Interviewer: The starting design is a nanobody directed at a BolA family transcriptional regulator.

Nanobody: QVQLVESGGGLVQAGGSLRLSCAASGRIVIVEEMGWYRQAPGKQRELVAAIKSDGSTEYGDFVKGRFTISRGNAKNTVYLQMNSLSVEDTAVYYCAANVTEPDPENSDNFVLREYWGQGTQVTVSS

Target: MSKTGEKRQGDPGADPGAELRRRLEAALRPCRLEVLDEGHLHLGHAAAGRGHYRVRIVAEAFRGLPPLERHRRVYAAAGDLLPGRIHALAVEARSPEEA

The two are predicted to dock like this:
């Protein structure tokens, strides 16, 4: 179900992790990006239990930013994937000199 | 470790009003977005209203100006003022929130997690 009524979130064939990767690449242009499905580490609920992801991201955009602001940049890029498609998103964000 | 507590549901006649409230408590760094979804029997859950930490709001198309989401004076509390209710508004209303929490494994990291309340019934009689 989409707020616009024309199409659902993301590509019908794409999973939330693949869509998250695409959004992060577009918004933050990372030097490194891992999007890890951690559903197996959580006793999930029915179908929604597979919405647990970890992002390990290295980007120049994080230089000089405190950890919380880096997290919020990642959250902004994830957009409307939460709530519903992603239940939890753990973030490890570093600048290139920290990697 | 975060809980959402809803209140304010009940039975109301068509044309009437109700005000729902929801408060988030627990280990919270910040509530990024809070809002309301509803689900009637046999229907898909749908967005009613949401408010972000920056104050911006979003409403489901069916709201048509009848409902207003607002932030309360109490920390991490939102209200949904529902006016001009009709039978079609009968549903269970769920509070939902996207919450930034500390990562227990590393104090420099954070987790964004969705939370849902247990739901409150709104019944509109004709």
């Amino acid at each position: 179900m989409s707020k616009t009524g024309e199409k659902r979130q993301g590509d019908p064939g794409a999973d939330p992790g693949a869509e998250l990767r695409r959004r992060l690449e577009a918004a933050l242009r990372p030097c490194r990006l891992e999007v890890l499905d951690e559903g197996h580490l959580h006793l999930g609920h029915a179908a929604a239990g597979r919405g647990h992801y970890r992002v390990r991201i290295v980007a120049e955009a994080f230089r000089g930013l405190p950890p919380l602001e880096r997290h919020r940049r990642v959250y902004a890029a994830a957009g409307d994937l939460l709530p519903g498609r992603i239940h939890a998103l753990a973030v490890e964000a570093r600048s290139p000199e920290e990697a | 470790q975060v809980q959402l507590v809803e209140s304010g549901g009940g039975l109301v006649q068509a044309g009437g009003s109700l005000r729902l409230s929801c408060a988030a408590s627990g280990r919270i760094v910040i509530v990024e977005e809070m809002g309301w979804y509803r689900q009637a029997p046999g229907k898909q859950r749908e967005l009613v209203a949401a408010i972000k930490s920056d104050g911006s709001t979003e409403y489901g198309d069916f709201v048509k100006g009848r409902f207003t989401i607002s932030r309360g004076n109490a920390k991490n509390t939102v209200y949904l003022q529902m006016n001009s209710l009709s039978v079609e508004d009968t549903a269970v209303y769920y509070c939902a929130a996207n919450v930034t929490e500390p990562d227990p494994e590393n104090s420099d990291n954070f987790v964004l997690r969705e939370y849902w309340g247990q739901g409150t019934q709104v019944t509109v009689s004709s």

How does it sit?

Designer: Every structure and outcome here is computed, judged from a predicted interface rather than measured. Numbering runs sequentially along each chain, not by an antibody scheme.

The binder's CDR3 lies along a target strand and the adjoining loop, with Phe110, Leu112 and Glu114 making backbone hydrogen bonds to target Val91, Leu89 and His87. The side chains of Phe110 and Leu112 reach a target helix. Binder Glu32 and Asp103 form salt bridges with target Arg72 and Arg54 respectively, while framework Tyr37 and Trp116 rest against target Pro83.

Interviewer: What does V111T do in the first round?

Designer: The prediction is essentially unchanged, so the starting design stays as the template, the best design so far. Valine and threonine are similar in shape, and at this CDR3 position both lie against target Ala90. The added hydroxyl seems to offer nothing.

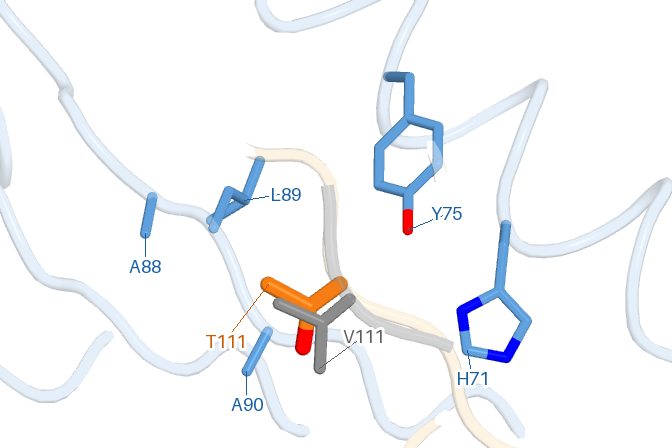
V111T near target His71, Tyr75 and Ala90, with the old side chain gray, the new one orange and target residues blue. Each close-up shows one of several predicted models, with close polar atoms joined by dashes; some don't hold up in repeat predictions, and the text doesn't count them.

Interviewer: And Y59E+F110L?

Designer: A large predicted loss. Binder position 59, in CDR2, has no stable contact before or after. Phe110 touches Pro67, Leu68 and His71 on the target helix, whereas leucine misses Pro67. That makes F110L the likelier cause, though this round cannot separate the edits.

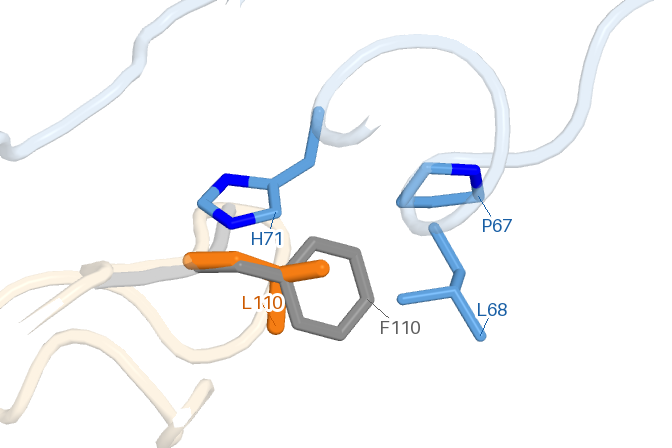
F110L beside target Pro67, Leu68 and His71.

Interviewer: What about F110Y?

Designer: It comes out about level, and the template keeps phenylalanine. Tyrosine covers the same helix residues and retains the backbone bond to target Val91. The shared aromatic ring appears to do the work, with the hydroxyl merely tolerated.

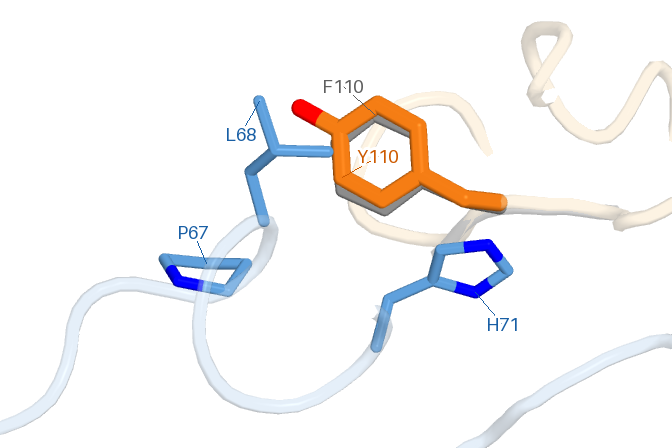
F110Y with target Pro67, Leu68 and His71.

Interviewer: How does F110V fare?

Designer: It brings a large predicted loss. Valine touches only target His71, giving up Pro67, Leu68 and the backbone bond to Val91. It is probably too short to span the surface the ring covers.

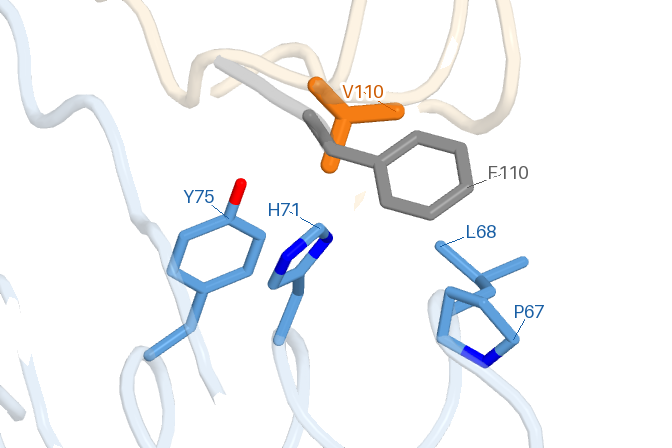
F110V near target Pro67, Leu68, His71 and Tyr75.

Interviewer: And F110L by itself?

Designer: The predicted loss is large, so this edit does harm without Y59E. Leucine keeps target Leu68, His71 and the Val91 backbone bond, but again misses Pro67. Being hydrophobic is apparently not enough here.

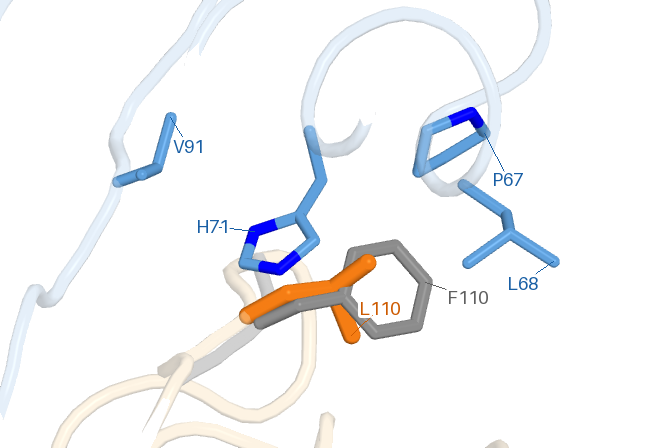
F110L with target Pro67, Leu68, His71 and Val91.

Interviewer: What happens with F110I?

Designer: Another large predicted loss. The binder cannot be placed reliably, so there are no new contacts to compare. Isoleucine branches close to the backbone, like valine, and may be a poor substitute for a flat ring against the helix.

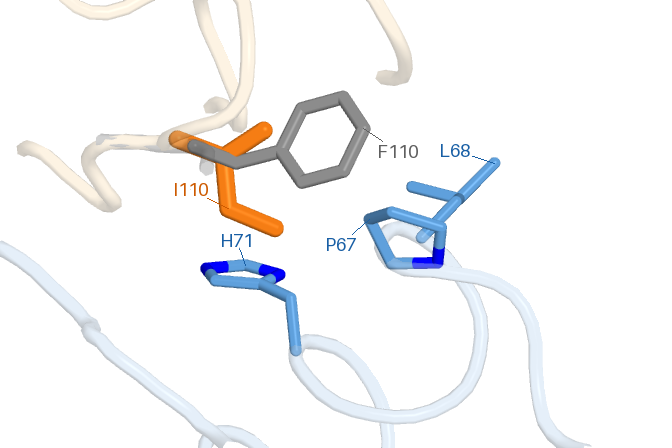
F110I alongside target Pro67, Leu68 and His71.

Interviewer: What does I30K do in CDR1?

Designer: It gives a predicted loss. The binder's isoleucine only grazes target Arg72, while lysine lies against it. That brings two positive charges together, and their repulsion plausibly outweighs the added contact.

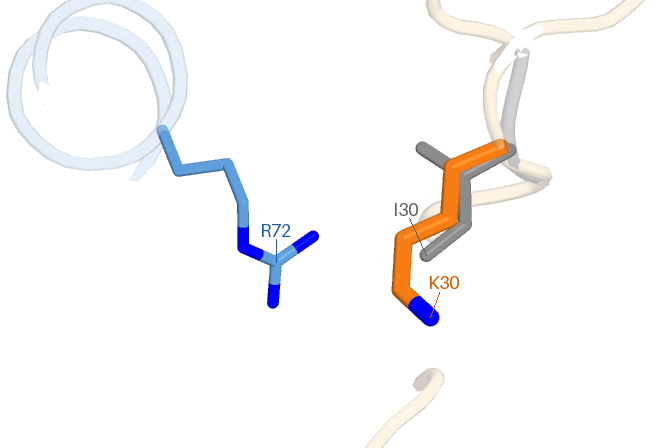
I30K next to target Arg72.

Interviewer: And E33Y, in the same loop?

Designer: That is a predicted gain, and it enters the template. Glutamate scarcely reaches target Tyr75, whereas tyrosine settles against target Pro83. Aromatic rings pair well with proline rings, which may explain the benefit. Meanwhile, binder Thr100 moves from target His71 to Tyr75, and binder Glu32 loses contact with that tyrosine.

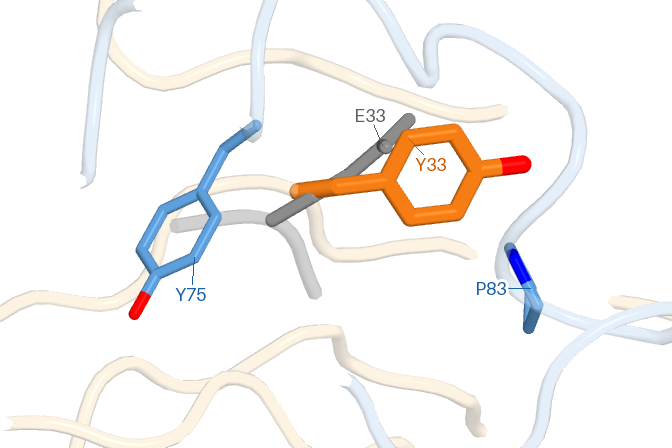
E33Y with target Tyr75 and Pro83.

Interviewer: With Tyr33 in the template, what does E32Q do?

Designer: It causes a large predicted loss. Glutamine has glutamate's size without its charge, and although it touches target Tyr75, the salt bridge to target Arg72 disappears. Binder Ser53 also loses its hydrogen bond to that arginine, suggesting that the charge holds a small polar network together.

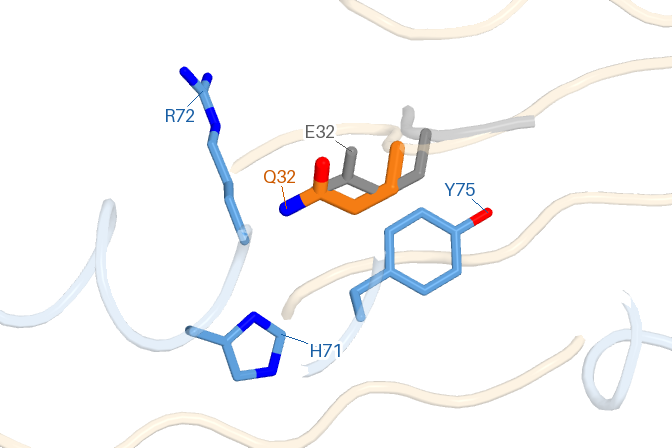
E32Q near target His71, Arg72 and Tyr75.

Interviewer: How about T100E+D108G in CDR3?

Designer: The pair produces a large predicted loss. Binder Glu100 adds a hydrogen bond to target Tyr75, and position 108 only brushes target Pro67 either way. But target Arg72 loses both binder partners, Glu32 and Ser53, and binder Phe110 comes away from Pro67. The new charge or glycine's flexibility could be responsible.

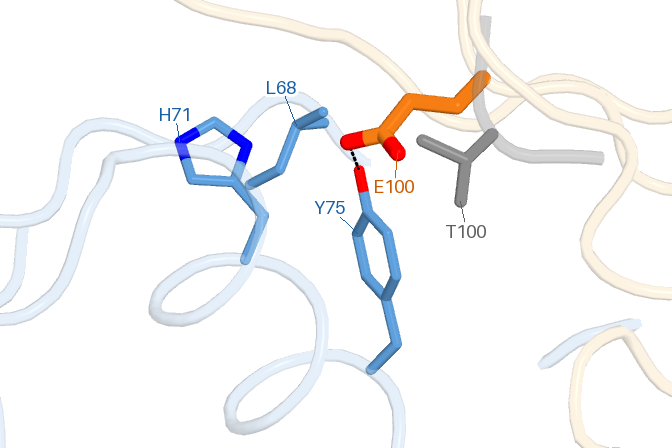
T100E with target Leu68, His71 and Tyr75.

Interviewer: What comes of L112Y+E114N?

Designer: A large loss is predicted. Both positions keep their backbone pairing, but the bulkier tyrosine trades contact with target Leu82 for Leu89, and the shorter asparagine loses target Pro83 and the hydrogen bond to Gly84. Binder Tyr33 and Tyr37 also leave Pro83. The hold on that target loop seems to suffer, though neither edit can be singled out.

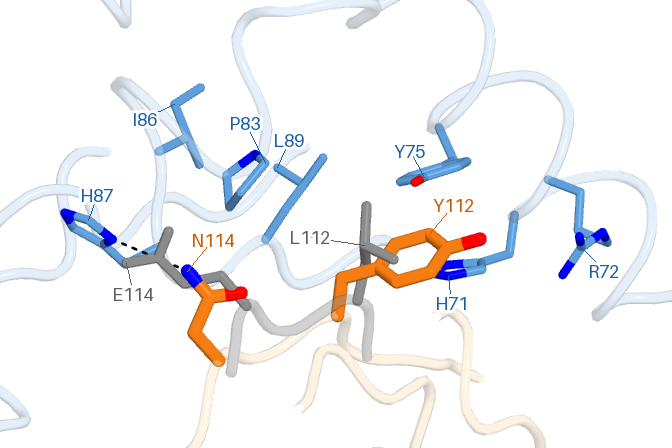
L112Y+E114N among target Tyr75, Pro83, His87 and Leu89.

Interviewer: And F110M?

Designer: This too is a large predicted loss. Methionine touches target Leu68 and His71 and makes the Val91 backbone bond, which the current template lacks. Like leucine, though, it misses Pro67, so a flexible chain seems unable to replace the ring.

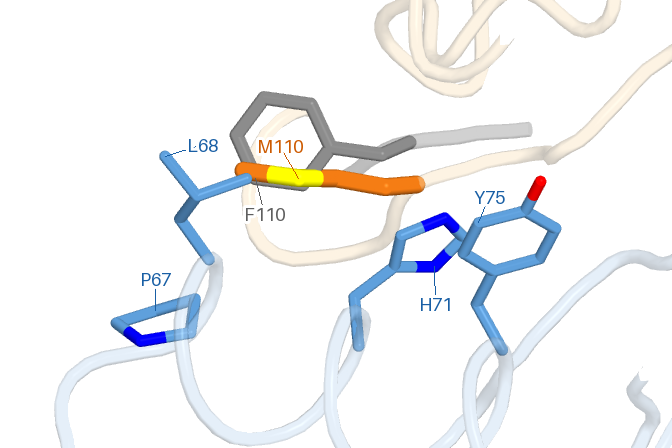
F110M beside target Pro67, Leu68, His71 and Tyr75.

Interviewer: What does E114H change?

Designer: The result is a predicted loss. Histidine still lies against target Pro83 and His87, but lacks glutamate's hydrogen bond to the Gly84 backbone. Binder Tyr33 and Tyr37 lose Pro83 as well. A carboxylate may be better suited to holding this loop in place.

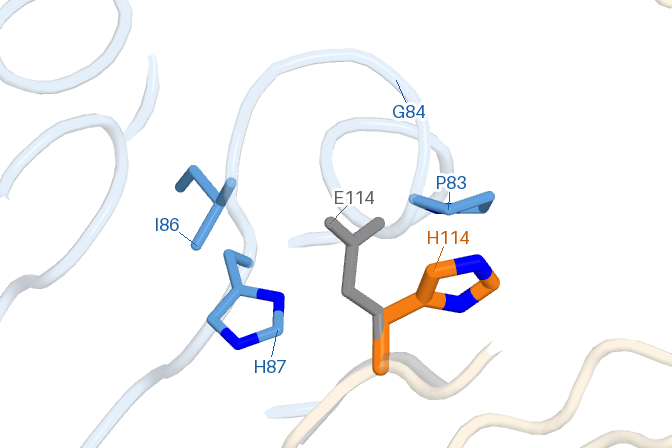
E114H with target Pro83, Gly84, Ile86 and His87.

Interviewer: How does Y33D compare with the template?

Designer: It shows a predicted loss. Aspartate gains a hydrogen bond to target Tyr75 but gives up Pro83, as does binder Trp116. This supports the idea that covering the proline is worth more than a polar contact here.

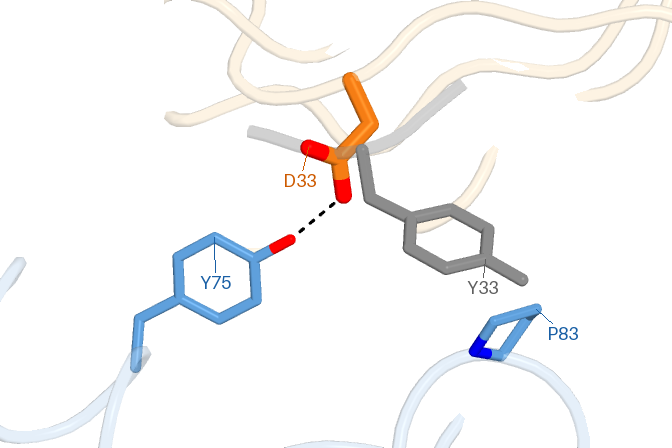
Y33D near target Tyr75 and Pro83.

Interviewer: And Y33I+T100L?

Designer: Together they give a large predicted loss. Binder Ile33 finds no lasting contact, while Leu100 touches target Tyr75 just as threonine does. Losing the ring on target Pro83 probably contributes, but the contacts don't fully explain the size of the drop.

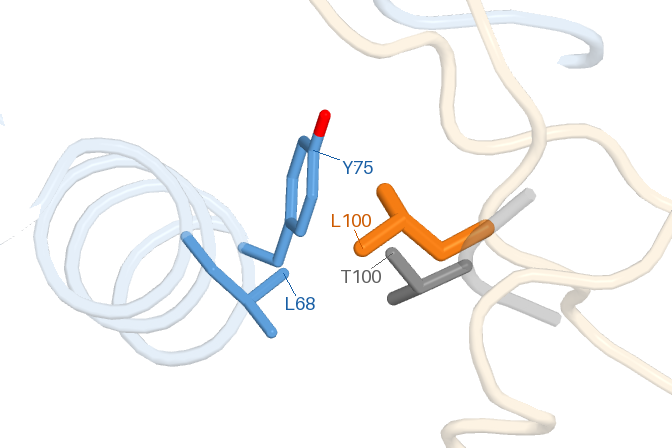
T100L beside target Leu68 and Tyr75.

Interviewer: What about E32Y+F110N?

Designer: The predicted loss is large, and the binder's placement is too uncertain to read. The edits remove both the charge facing target Arg72 and the ring on the helix. Earlier rounds suggest that each matters, but their shares here are unknown.

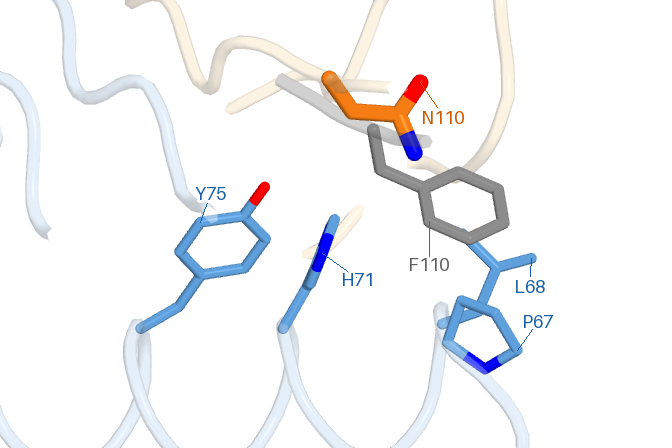
F110N with target Pro67, Leu68, His71 and Tyr75.

Interviewer: What does F110L do now that the template carries Tyr33?

Designer: It remains a large predicted loss. Leucine again misses target Pro67, and this time the binder shifts, with its Tyr33 and Tyr37 leaving target Pro83 for Met1. The added tyrosine evidently does not compensate for the missing phenylalanine.

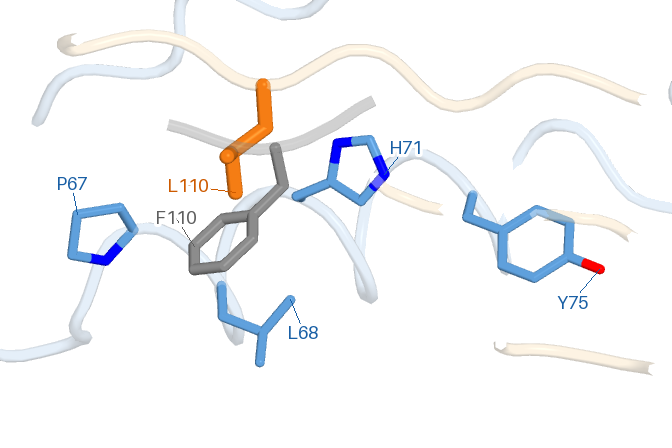
F110L near target Pro67, Leu68, His71 and Tyr75.

Interviewer: And F110H+R113Y?

Designer: A large predicted loss, with no dependable arrangement of the complex. Histidine is aromatic, but smaller and more polar than phenylalanine, so it may suit the helix poorly. Replacing binder Arg113, which touches target Ala88, could also contribute.

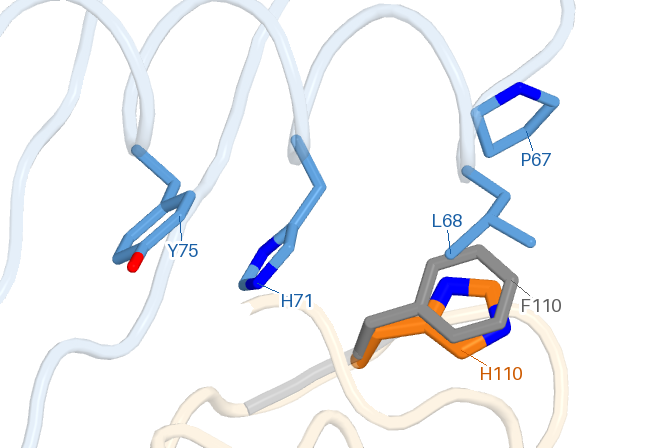
F110H alongside target Pro67, Leu68, His71 and Tyr75.

Interviewer: What happens with L112T+R113T?

Designer: The pair yields a predicted gain and joins the template. Binder Thr112 gives up target Leu82, but still touches Tyr75, keeps the Leu89 backbone bond and adds a hydrogen bond to His71. Binder Thr113 rests on target His87 instead of Ala88, and binder Asn98 gains a hydrogen bond to target Tyr75. Threonine favors extended strands and offers a hydroxyl, which may suit this stretch, but neither edit can take the credit alone.

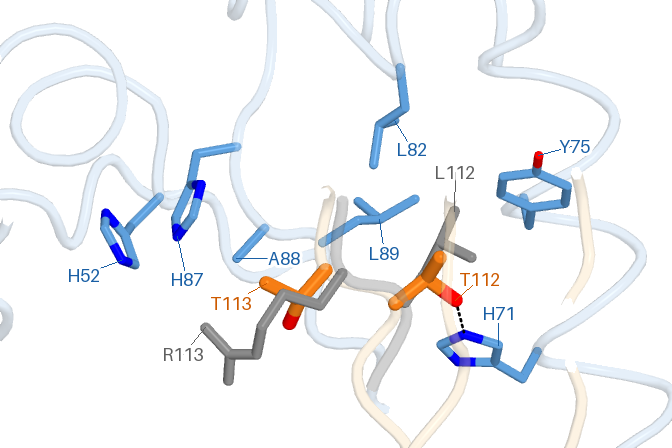
L112T+R113T among target His71, Tyr75, Leu82, His87, Ala88 and Leu89.

Interviewer: Which design is best overall?

Designer: The one carrying E33Y+L112T+R113T, a large predicted gain over the start, with a confidently modelled interface.

Its sequence: QVQLVESGGGLVQAGGSLRLSCAASGRIVIVEYMGWYRQAPGKQRELVAAIKSDGSTEYGDFVKGRFTISRGNAKNTVYLQMNSLSVEDTAVYYCAANVTEPDPENSDNFVTTEYWGQGTQVTVSS

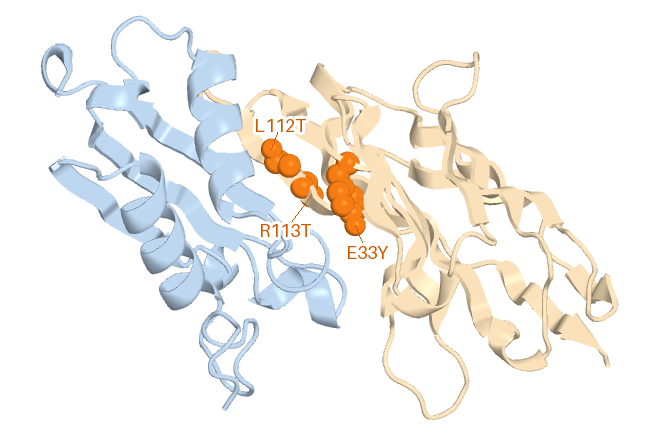
The whole final complex, with the target pale blue, the binder pale orange and the side chains of E33Y+L112T+R113T as orange spheres.

Interviewer: So what does this target want from a binder?

Designer: The predictions favor a CDR3 that pairs its backbone with target His87, Leu89 and Val91 and presents phenylalanine or tyrosine at binder position 110 to target Pro67, Leu68 and His71. They favor glutamate at binder position 32 for target Arg72, and at binder position 114 for the target's Gly84 backbone. Tyrosine is preferred at binder position 33, joining framework Tyr37 and Trp116 around target Pro83, and threonines at binder positions 112 and 113 are favored as a pair.

They argue against aliphatic side chains at binder position 110, removing the charge at 32, placing lysine beside target Arg72, and uncovering target Pro83. In these models, a new hydrogen bond does not make up for disturbing those anchors.